Engineer: What is the target, and where does the binder sit on it?

Analyst: It is a bacterial RelE/ParE family toxin from a type II toxin-antitoxin system. The modelled site spans helix, strand and loop, with a nonpolar patch bordered by arginines. Every structure here, and every gain, loss or neutral effect, is a computational estimate rather than a measurement.

Engineer: The target sequence is MIKSFRDQETQKVFSRQRSRKLPPDIQQVAYRKLRMLSNAQTLADLRIPPANRLEKLAGDRAGQYSIRINDQWRICFEWHDGGAYKVEIVDYH

The starting design, a 66-residue minibinder, is SMEEFKKKLKKFGKLVFEVAEEKGQTFEELADKVLANADPEDDDKENVDALEILKILLKIVKKLNQ

Predicted starting complex, target first:
Amino acid sequence: MIKSFRDQETQKVFSRQRSRKLPPDIQQVAYRKLRMLSNAQTLADLRIPPANRLEKLAGDRAGQYSIRINDQWRICFEWHDGGAYKVEIVDYH
Amino acid sequence: SMEEFKKKLKKFGKLVFEVAEEKGQTFEELADKVLANADPEDDDKENVDALEILKILLKIVKKLNQ
């Protein structure tokens, strides 16, 4: 379950509202990935399907995880208590 | 190629087995759920290949469990 978003643009995409700040060509895929994140009960659930490329982040984003939208964009989040927090669509090239 | 198929088979089979073990499920139980919940709109080639491999592995596992 998604418990919170880090920004308004990510929340718009999850609410099926078009973001004018995000590329239009990623928003349908981002929505599907956000739905997967919302339906996940454990972090392991996100390892499938494999193109998610679930990753534990390091450095400036230590304590976060990501799942892939495409080669450039990811969804970053914190995971605890069976929920995703501070969910954010990030330019991650 | 047959070598590329074998690599994908081993990689995805290992992934599903590891996730099943972590969740306290059998391979068959997780594979059935993954196939039932697959998003028909997902056309990512890696994900499509993975589902095909999973169907093959599940058939083998079900036959071995008879």
């Amino acid at each position: 379950m998604i418990k919170s978003f880090r920004d308004q643009e990510t929340q718009k995409v999850f609410s099926r509202q078009r973001s004018r700040k995000l590329p239009p060509d990623i928003q349908q895929v981002a929505y599907r990935k956000l739905r997967m994140l919302s339906n996940a009960q454990t972090l392991a659930d996100l390892r499938i399907p494999p193109a998610n490329r679930l990753e534990k982040l390091a450095g400036d984003r230590a304590g976060q995880y990501s799942i892939r939208i495409n080669d450039q964009w990811r969804i970053c989040f914190e995971w605890h208590d069976g929920g995703a927090y501070k969910v954010e669509i990030v330019d991650y090239h | 190629s047959m070598e590329e198929f074998k690599k994908k088979l081993k990689k995805f089979g290992k992934l599903v087995f590891e996730v099943a073990e972590e969740k306290g499920q059998t391979f068959e139980e997780l594979a059935d759920k993954v196939l039932a919940n697959a998003d028909p709109e997902d056309d990512d080639k890696e994900n499509v290949d993975a589902l095909e491999i999973l169907k093959i592995l599940l058939k083998i596992v079900k036959k071995l469990n008879q």

How do they meet?

Analyst: The binder's F12, L15, V19, V34 and A50 cover the nonpolar patch around target I48 and P50. Salt bridges join binder E18 to target R47, K23 to D45, D39 to R32, and E46 to R53. We compare each candidate with the parent sequence, meaning the best design so far.

Engineer: Does V16M/N47D retain, exceed or fall short of the starting design's binding?

Analyst: It is predicted to exceed it, and becomes the parent sequence. In helix 3, binder D47 keeps the asparagine's contacts with target P49 and A51, including a hydrogen bond to the A51 backbone. Helix 1's M16, like the valine, only grazes target I48. Binder D44 gains contact with target A51 and a salt bridge to R68, while binder L15 leaves I48. Extra negative charge may suit this arginine-rich site, but neither swap is isolated.

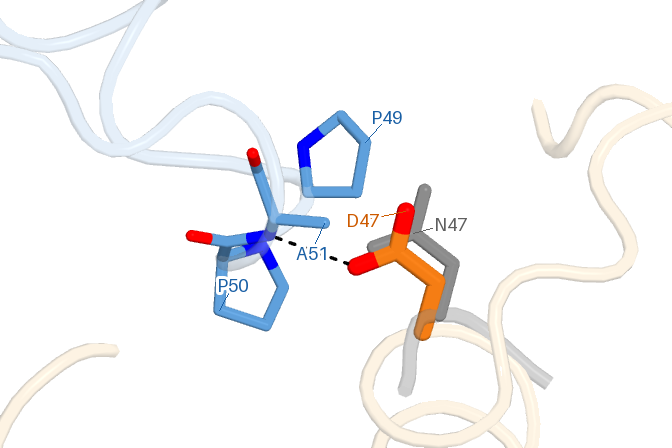
N47D near target P49, P50 and A51, with the old side chain gray, the new one orange and target residues blue. Each close-up shows one of several predicted models, with close polar atoms joined by dashes; the discussion ignores those that don't recur across predictions.

Engineer: True or false: E22D/E41I strengthens binding.

Analyst: False; predicted binding gets much weaker. The shorter D22 in helix 1 hardly reaches target A44. In the binder's loop, I41 still lies against target R32 but cannot make the glutamate's hydrogen bond to Q28. Binder D39 also loses its bridge to R32. Either swap could be responsible.

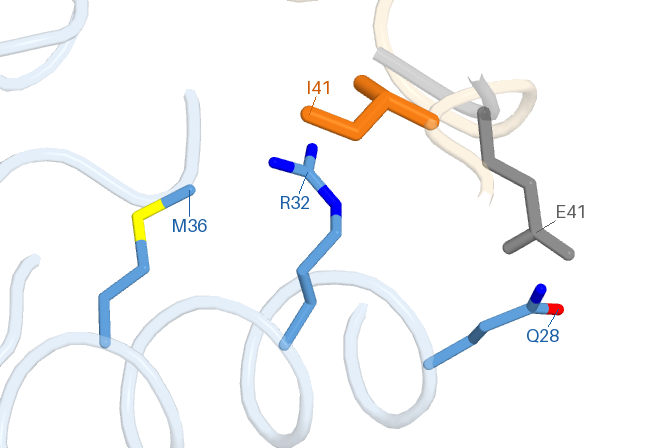
E41I with target Q28, R32 and M36.

Engineer: Can you tell me whether D39S damages the interface?

Analyst: Yes, predicted binding suffers badly. The loop aspartate forms a salt bridge with target R32, whereas the small, neutral serine scarcely meets it. Binder E41 also loses its hydrogen bond to target Q28, and binder D44 leaves target A51, so that charge pair may anchor the whole loop.

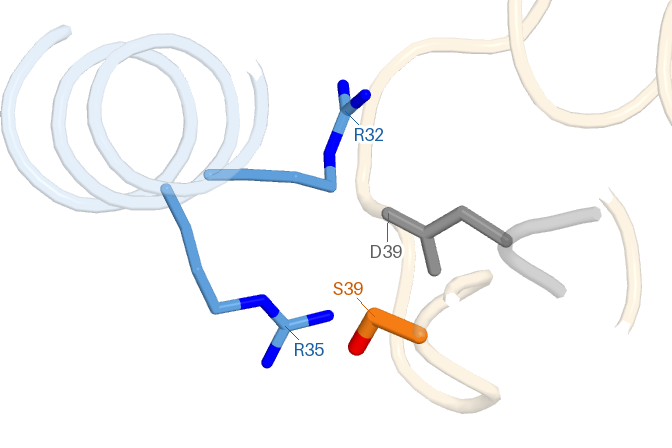
D39S beside target R32 and R35.

Engineer: Does E41Y/A50M cost us anything in binding?

Analyst: No, it gains predicted binding, and both swaps carry forward. Binder Y41 gives up the hydrogen bond to target Q28 but rests against R32, and aromatic rings often pair well with arginine. In helix 3, the alanine touches only target P50, while methionine also reaches I48, plausibly covering more nonpolar surface. This candidate cannot divide the credit.

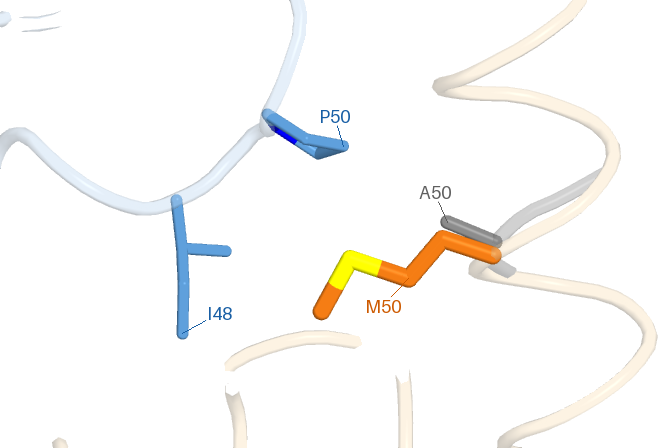
A50M next to target I48 and P50.

Engineer: How does Y41R compare with the parent sequence?

Analyst: It falls short in the predictions. The tyrosine's contact with target R32 disappears, and the new arginine only brushes Q28. Losing the ring and putting a positive charge near R32 could both contribute.

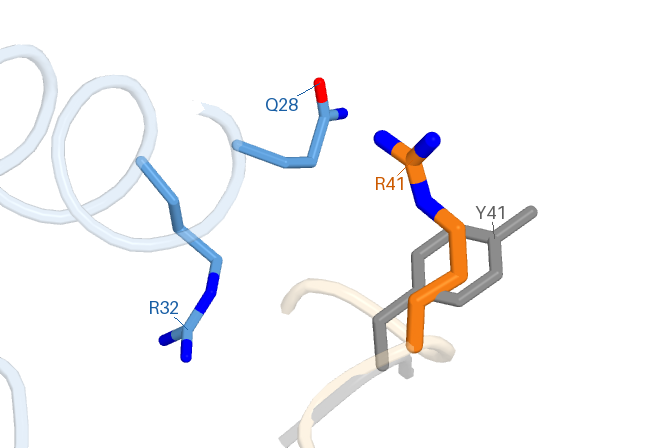
Y41R with target Q28 and R32.

Engineer: True or false: E46S improves binding.

Analyst: False; predicted binding drops sharply, and the binder has no reliable placement. In the parent sequence, this helix 3 glutamate leans on target P50 and forms a salt bridge with R53. Serine presumably lacks the reach and charge to replace it.

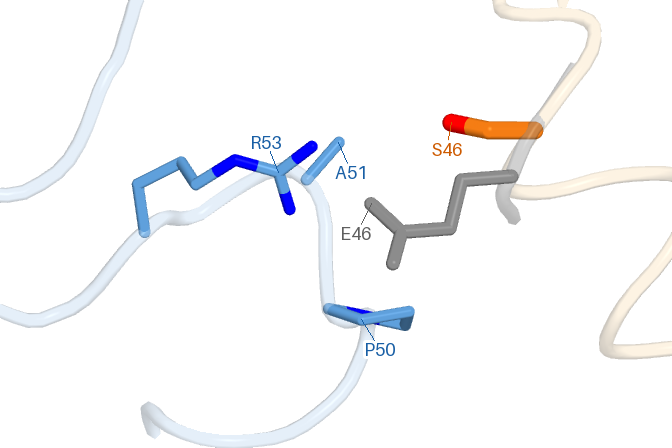
E46S laid onto the parent sequence's pose, with target P50, A51 and R53.

Engineer: Would E46F harm the interface?

Analyst: Yes, binding is expected to suffer greatly. Phenylalanine cannot form the salt bridge to target R53, and despite its size it makes only glancing contact with P50. Together with serine, this suggests the position needs negative charge more than bulk.

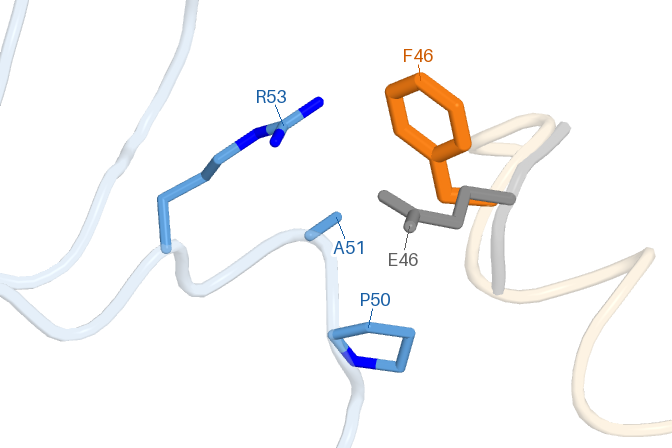
E46F near target P50, A51 and R53.

Engineer: Is there a binding cost to L15M/D47M?

Analyst: Yes, a large predicted loss. In helix 1, binder L15 lies against target R47 and I48; methionine keeps R47 but trades I48 for P50. Binder M47 touches target P49 but loses A51 and its backbone hydrogen bond, which a nonpolar side chain cannot supply. The bridge from binder D39 to target R32 goes too. The blame cannot be assigned to one swap.

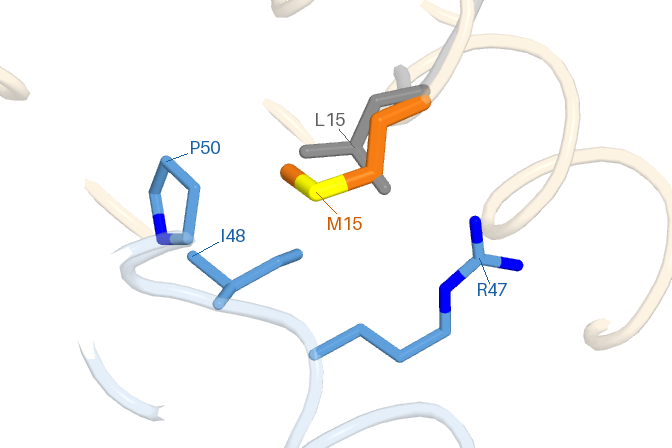
L15M with target R47, I48 and P50.

Engineer: Does D47W match, beat or trail the parent sequence?

Analyst: It trails far behind in predicted binding. Tryptophan spreads over target I48, P49 and P50, but the hydrogen bond to the A51 backbone is gone, as is binder E46's bridge to target R53. The bulky ring seems to gain nonpolar contact at the expense of more valuable polar pairings.

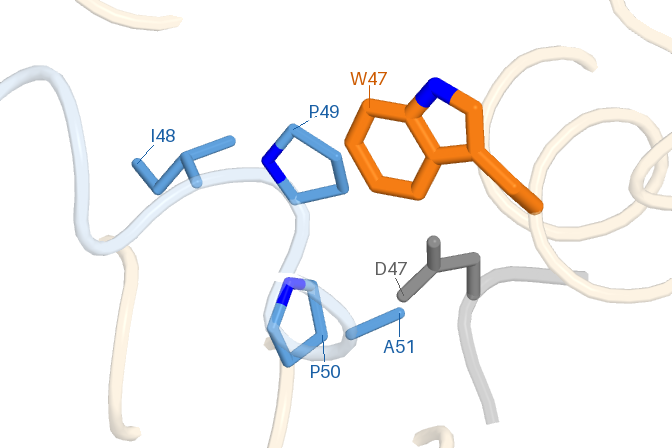
D47W among target I48, P49, P50 and A51.

Engineer: True or false: E22R makes binding stronger.

Analyst: False; predicted binding is far weaker, with no dependable binding arrangement. Binder E22 sits against target A44 and can form a salt bridge with R47. Reversing its charge probably turns that attraction into repulsion.

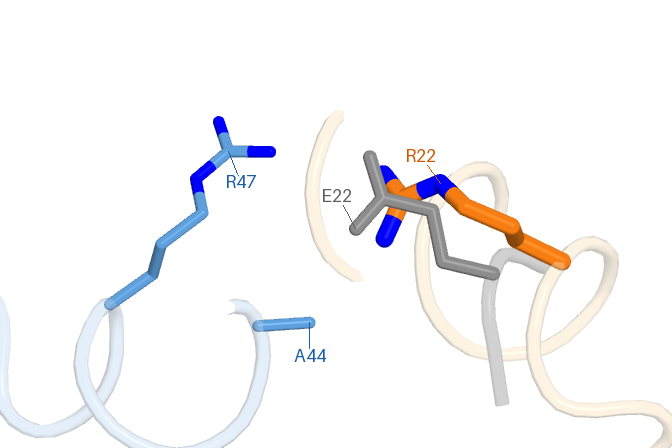
E22R overlaid on the parent sequence's pose, with target A44 and R47.

Engineer: Can you say whether L15M/E46R damages the interface?

Analyst: Yes, modelled binding suffers severely, and the binder's position becomes too uncertain to read new contacts. The swaps replace the leucine on target R47 and I48 and put a positive charge where glutamate pairs with target R53. Trouble at binder position 46 would fit the serine and phenylalanine results, though L15M may add to it.

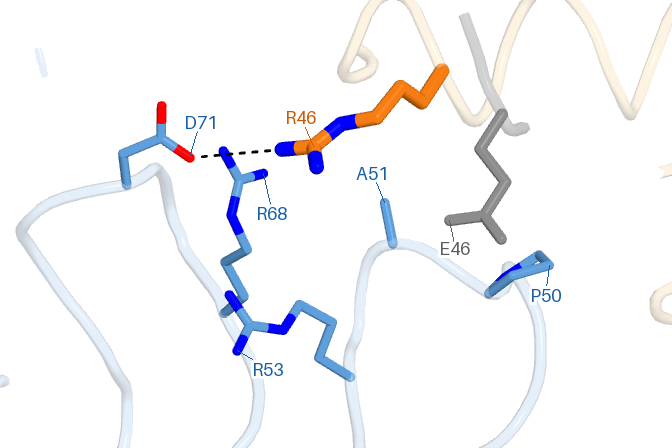
E46R with target P50, A51, R53, R68 and D71.

Engineer: Does F12Y/L15D cost us any binding?

Analyst: Yes, a great deal of predicted binding is lost. In helix 1, F12 only skims target P50, whereas Y12 settles against P50 and A51. Binder D15 gains a salt bridge to target R47 and touches P50, but gives up I48, while binder V19 and E22 leave target A44. A charge may be poorly suited to this nonpolar patch even with a partner nearby, although the swaps are not separated.

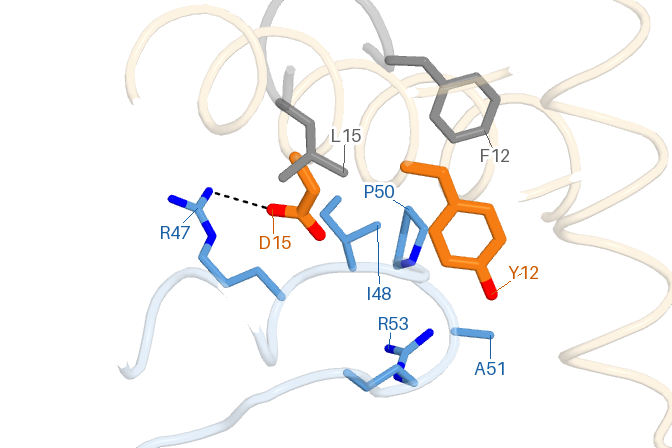
L15D and F12Y with target R47, I48, P50, A51 and R53.

Engineer: Does D44E retain, exceed or fall short of the parent sequence's binding?

Analyst: It exceeds it in the predictions, and is carried forward. Both acids at this binder loop position touch target A51 and form a salt bridge with R68, so the contacts alone do not explain the gain. Glutamate's extra methylene may let it reach R68 more comfortably.

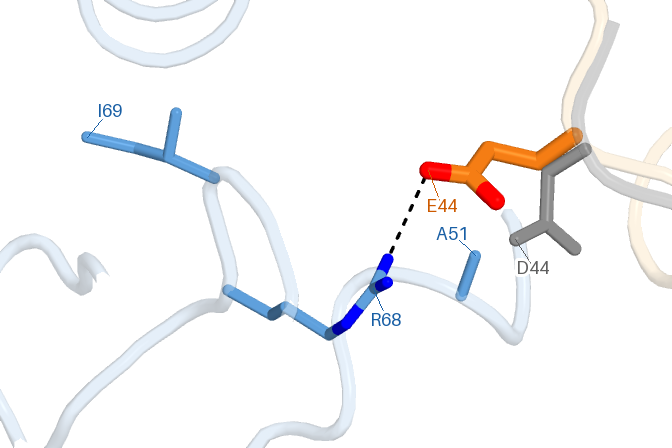
D44E beside target A51, R68 and I69.

Engineer: True or false: L15Y/D47E strengthens binding.

Analyst: False; expected binding is much weaker, and no trustworthy pose emerges. Tyrosine may crowd the leucine's place on target R47 and I48. Glutamate keeps the charge at binder position 47 but may be too long for the hydrogen bond to the target's A51 backbone. Either could account for the loss.

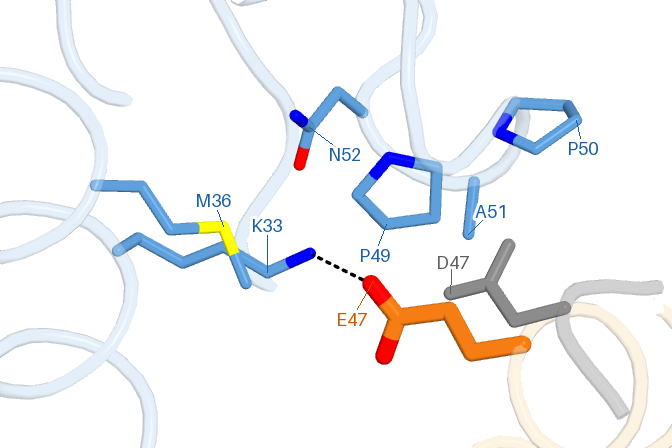
D47E with target K33, M36, P49, P50, A51 and N52.

Engineer: Would L9M/Y41E hurt the interface?

Analyst: Yes, predicted binding suffers. Position 9, in the binder's first helix, has no lasting target contact with either residue. Returning to E41 restores the hydrogen bond to target Q28 but loses the contact with R32, which makes the missing tyrosine the likelier cause.

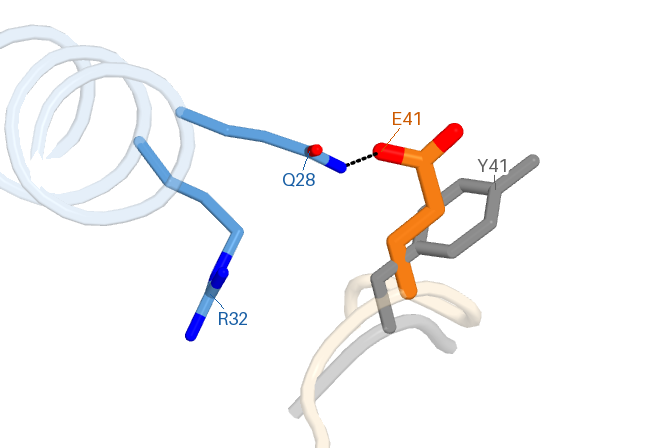
Y41E near target Q28 and R32.

Engineer: Do we pay anything in binding for K7R?

Analyst: No, predicted binding holds about level, and the parent sequence keeps K7. Neither side chain at this helix 1 position steadily engages the target, and the charge is unchanged. Binder E22's bridge to target R47, which comes and goes between models, appears here without a clear benefit.

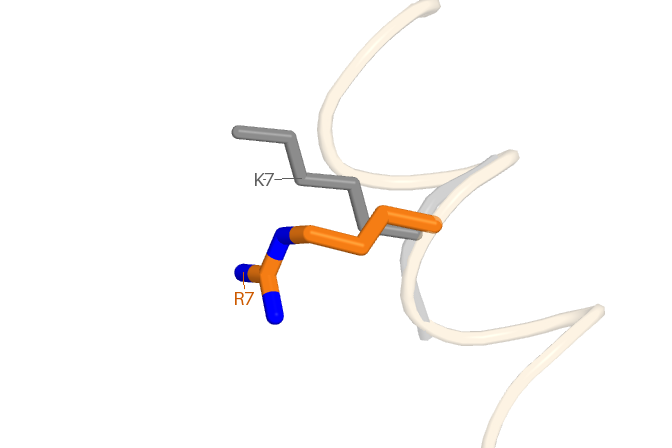
K7R, with no target residue close enough to draw.

Engineer: Where does E44R stand against the parent sequence?

Analyst: It falls far short in predicted binding, and the binder has no convincing placement. The glutamate touches target A51 and pairs with R68, which an arginine would probably repel. Both aspartate and glutamate make that bridge, so negative charge looks like the basic requirement here.

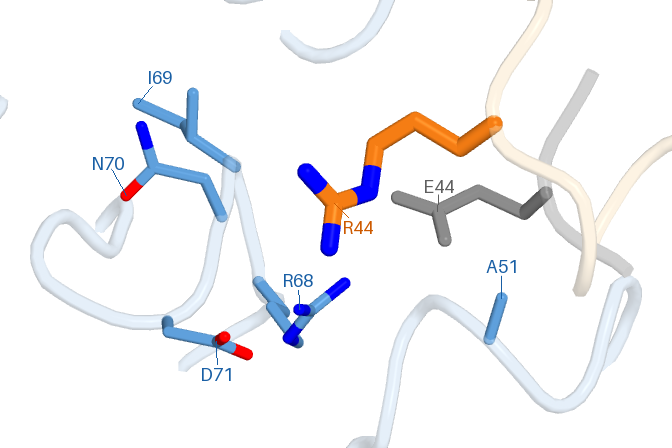
E44R with target A51, R68, I69, N70 and D71.

Engineer: True or false: E21K/Y41E improves binding.

Analyst: False; predicted binding gets weaker. Binder position 21, in helix 1, stays clear of the target with either charge. E41 again trades the tyrosine's contact with target R32 for a hydrogen bond to Q28, and a new bridge from binder D42 to R32 does not make up the difference. Seeing Y41E lose alongside different swaps points toward the tyrosine, though E21K could act through overall charge.

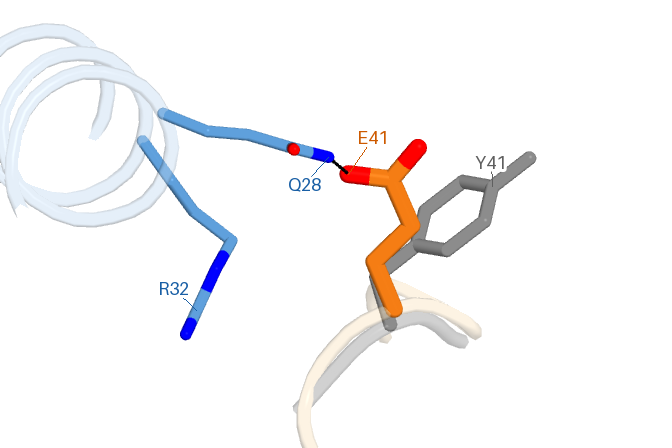
Y41E beside target Q28 and R32.

Engineer: Can you tell me whether D32E damages the interface?

Analyst: No, binding is expected to hold at about the same level, and the parent sequence keeps D32. Neither acid at this position in the binder's second helix makes steady target contact, so the extra length probably has nothing to act on.

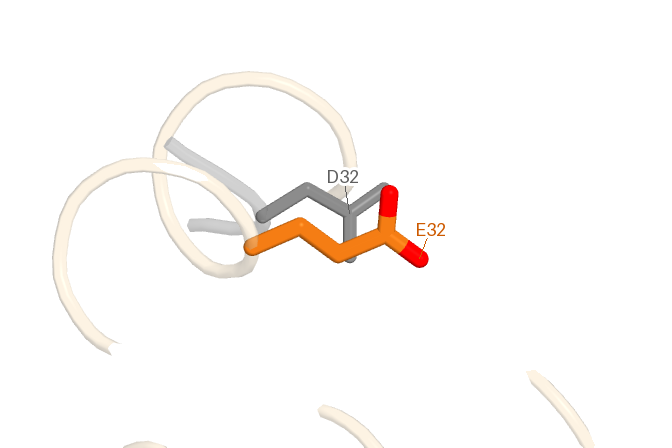
D32E, with no target residue near enough to show.

Engineer: Which design comes out best overall?

Analyst: The one carrying V16M/E41Y/D44E/N47D/A50M. Its predicted binding is far better than the starting design's, and its interface is modelled with confidence.

Its sequence is SMEEFKKKLKKFGKLMFEVAEEKGQTFEELADKVLANADPYDDEKEDVDMLEILKILLKIVKKLNQ

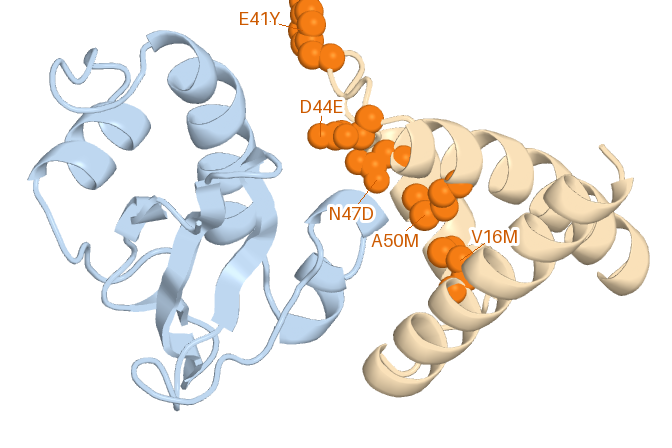
The whole final complex, with the target pale blue, the binder pale orange and side chains that differ from the start as orange spheres.

Engineer: So what does this target want from a binder?

Analyst: The predictions favor a nonpolar center bordered by acids that meet the target's arginines. Binder L15, V19, V34 and M50 cover target I48, while F12 and M50 meet P50. Every candidate replacing L15 fares poorly, though each carries another swap too.

Around that center, they favor binder D39 for target R32, E46 for R53, and an acid at 44, preferably glutamate, for R68. Binder E18 and E22 supply negative charge near target R47, and K23 pairs with target D45. Binder position 47 seems to want a small polar side chain, such as aspartate, that preserves the hydrogen bond to the A51 backbone. At binder position 41, they favor tyrosine against target R32.

They disfavor arginine at binder positions 22, 41 and 44, removing the acid at 39 or 46, and bulk at 47. Conservative swaps away from the interface make little predicted difference, and a new contact is a poor trade when it displaces the established salt bridges or that backbone hydrogen bond.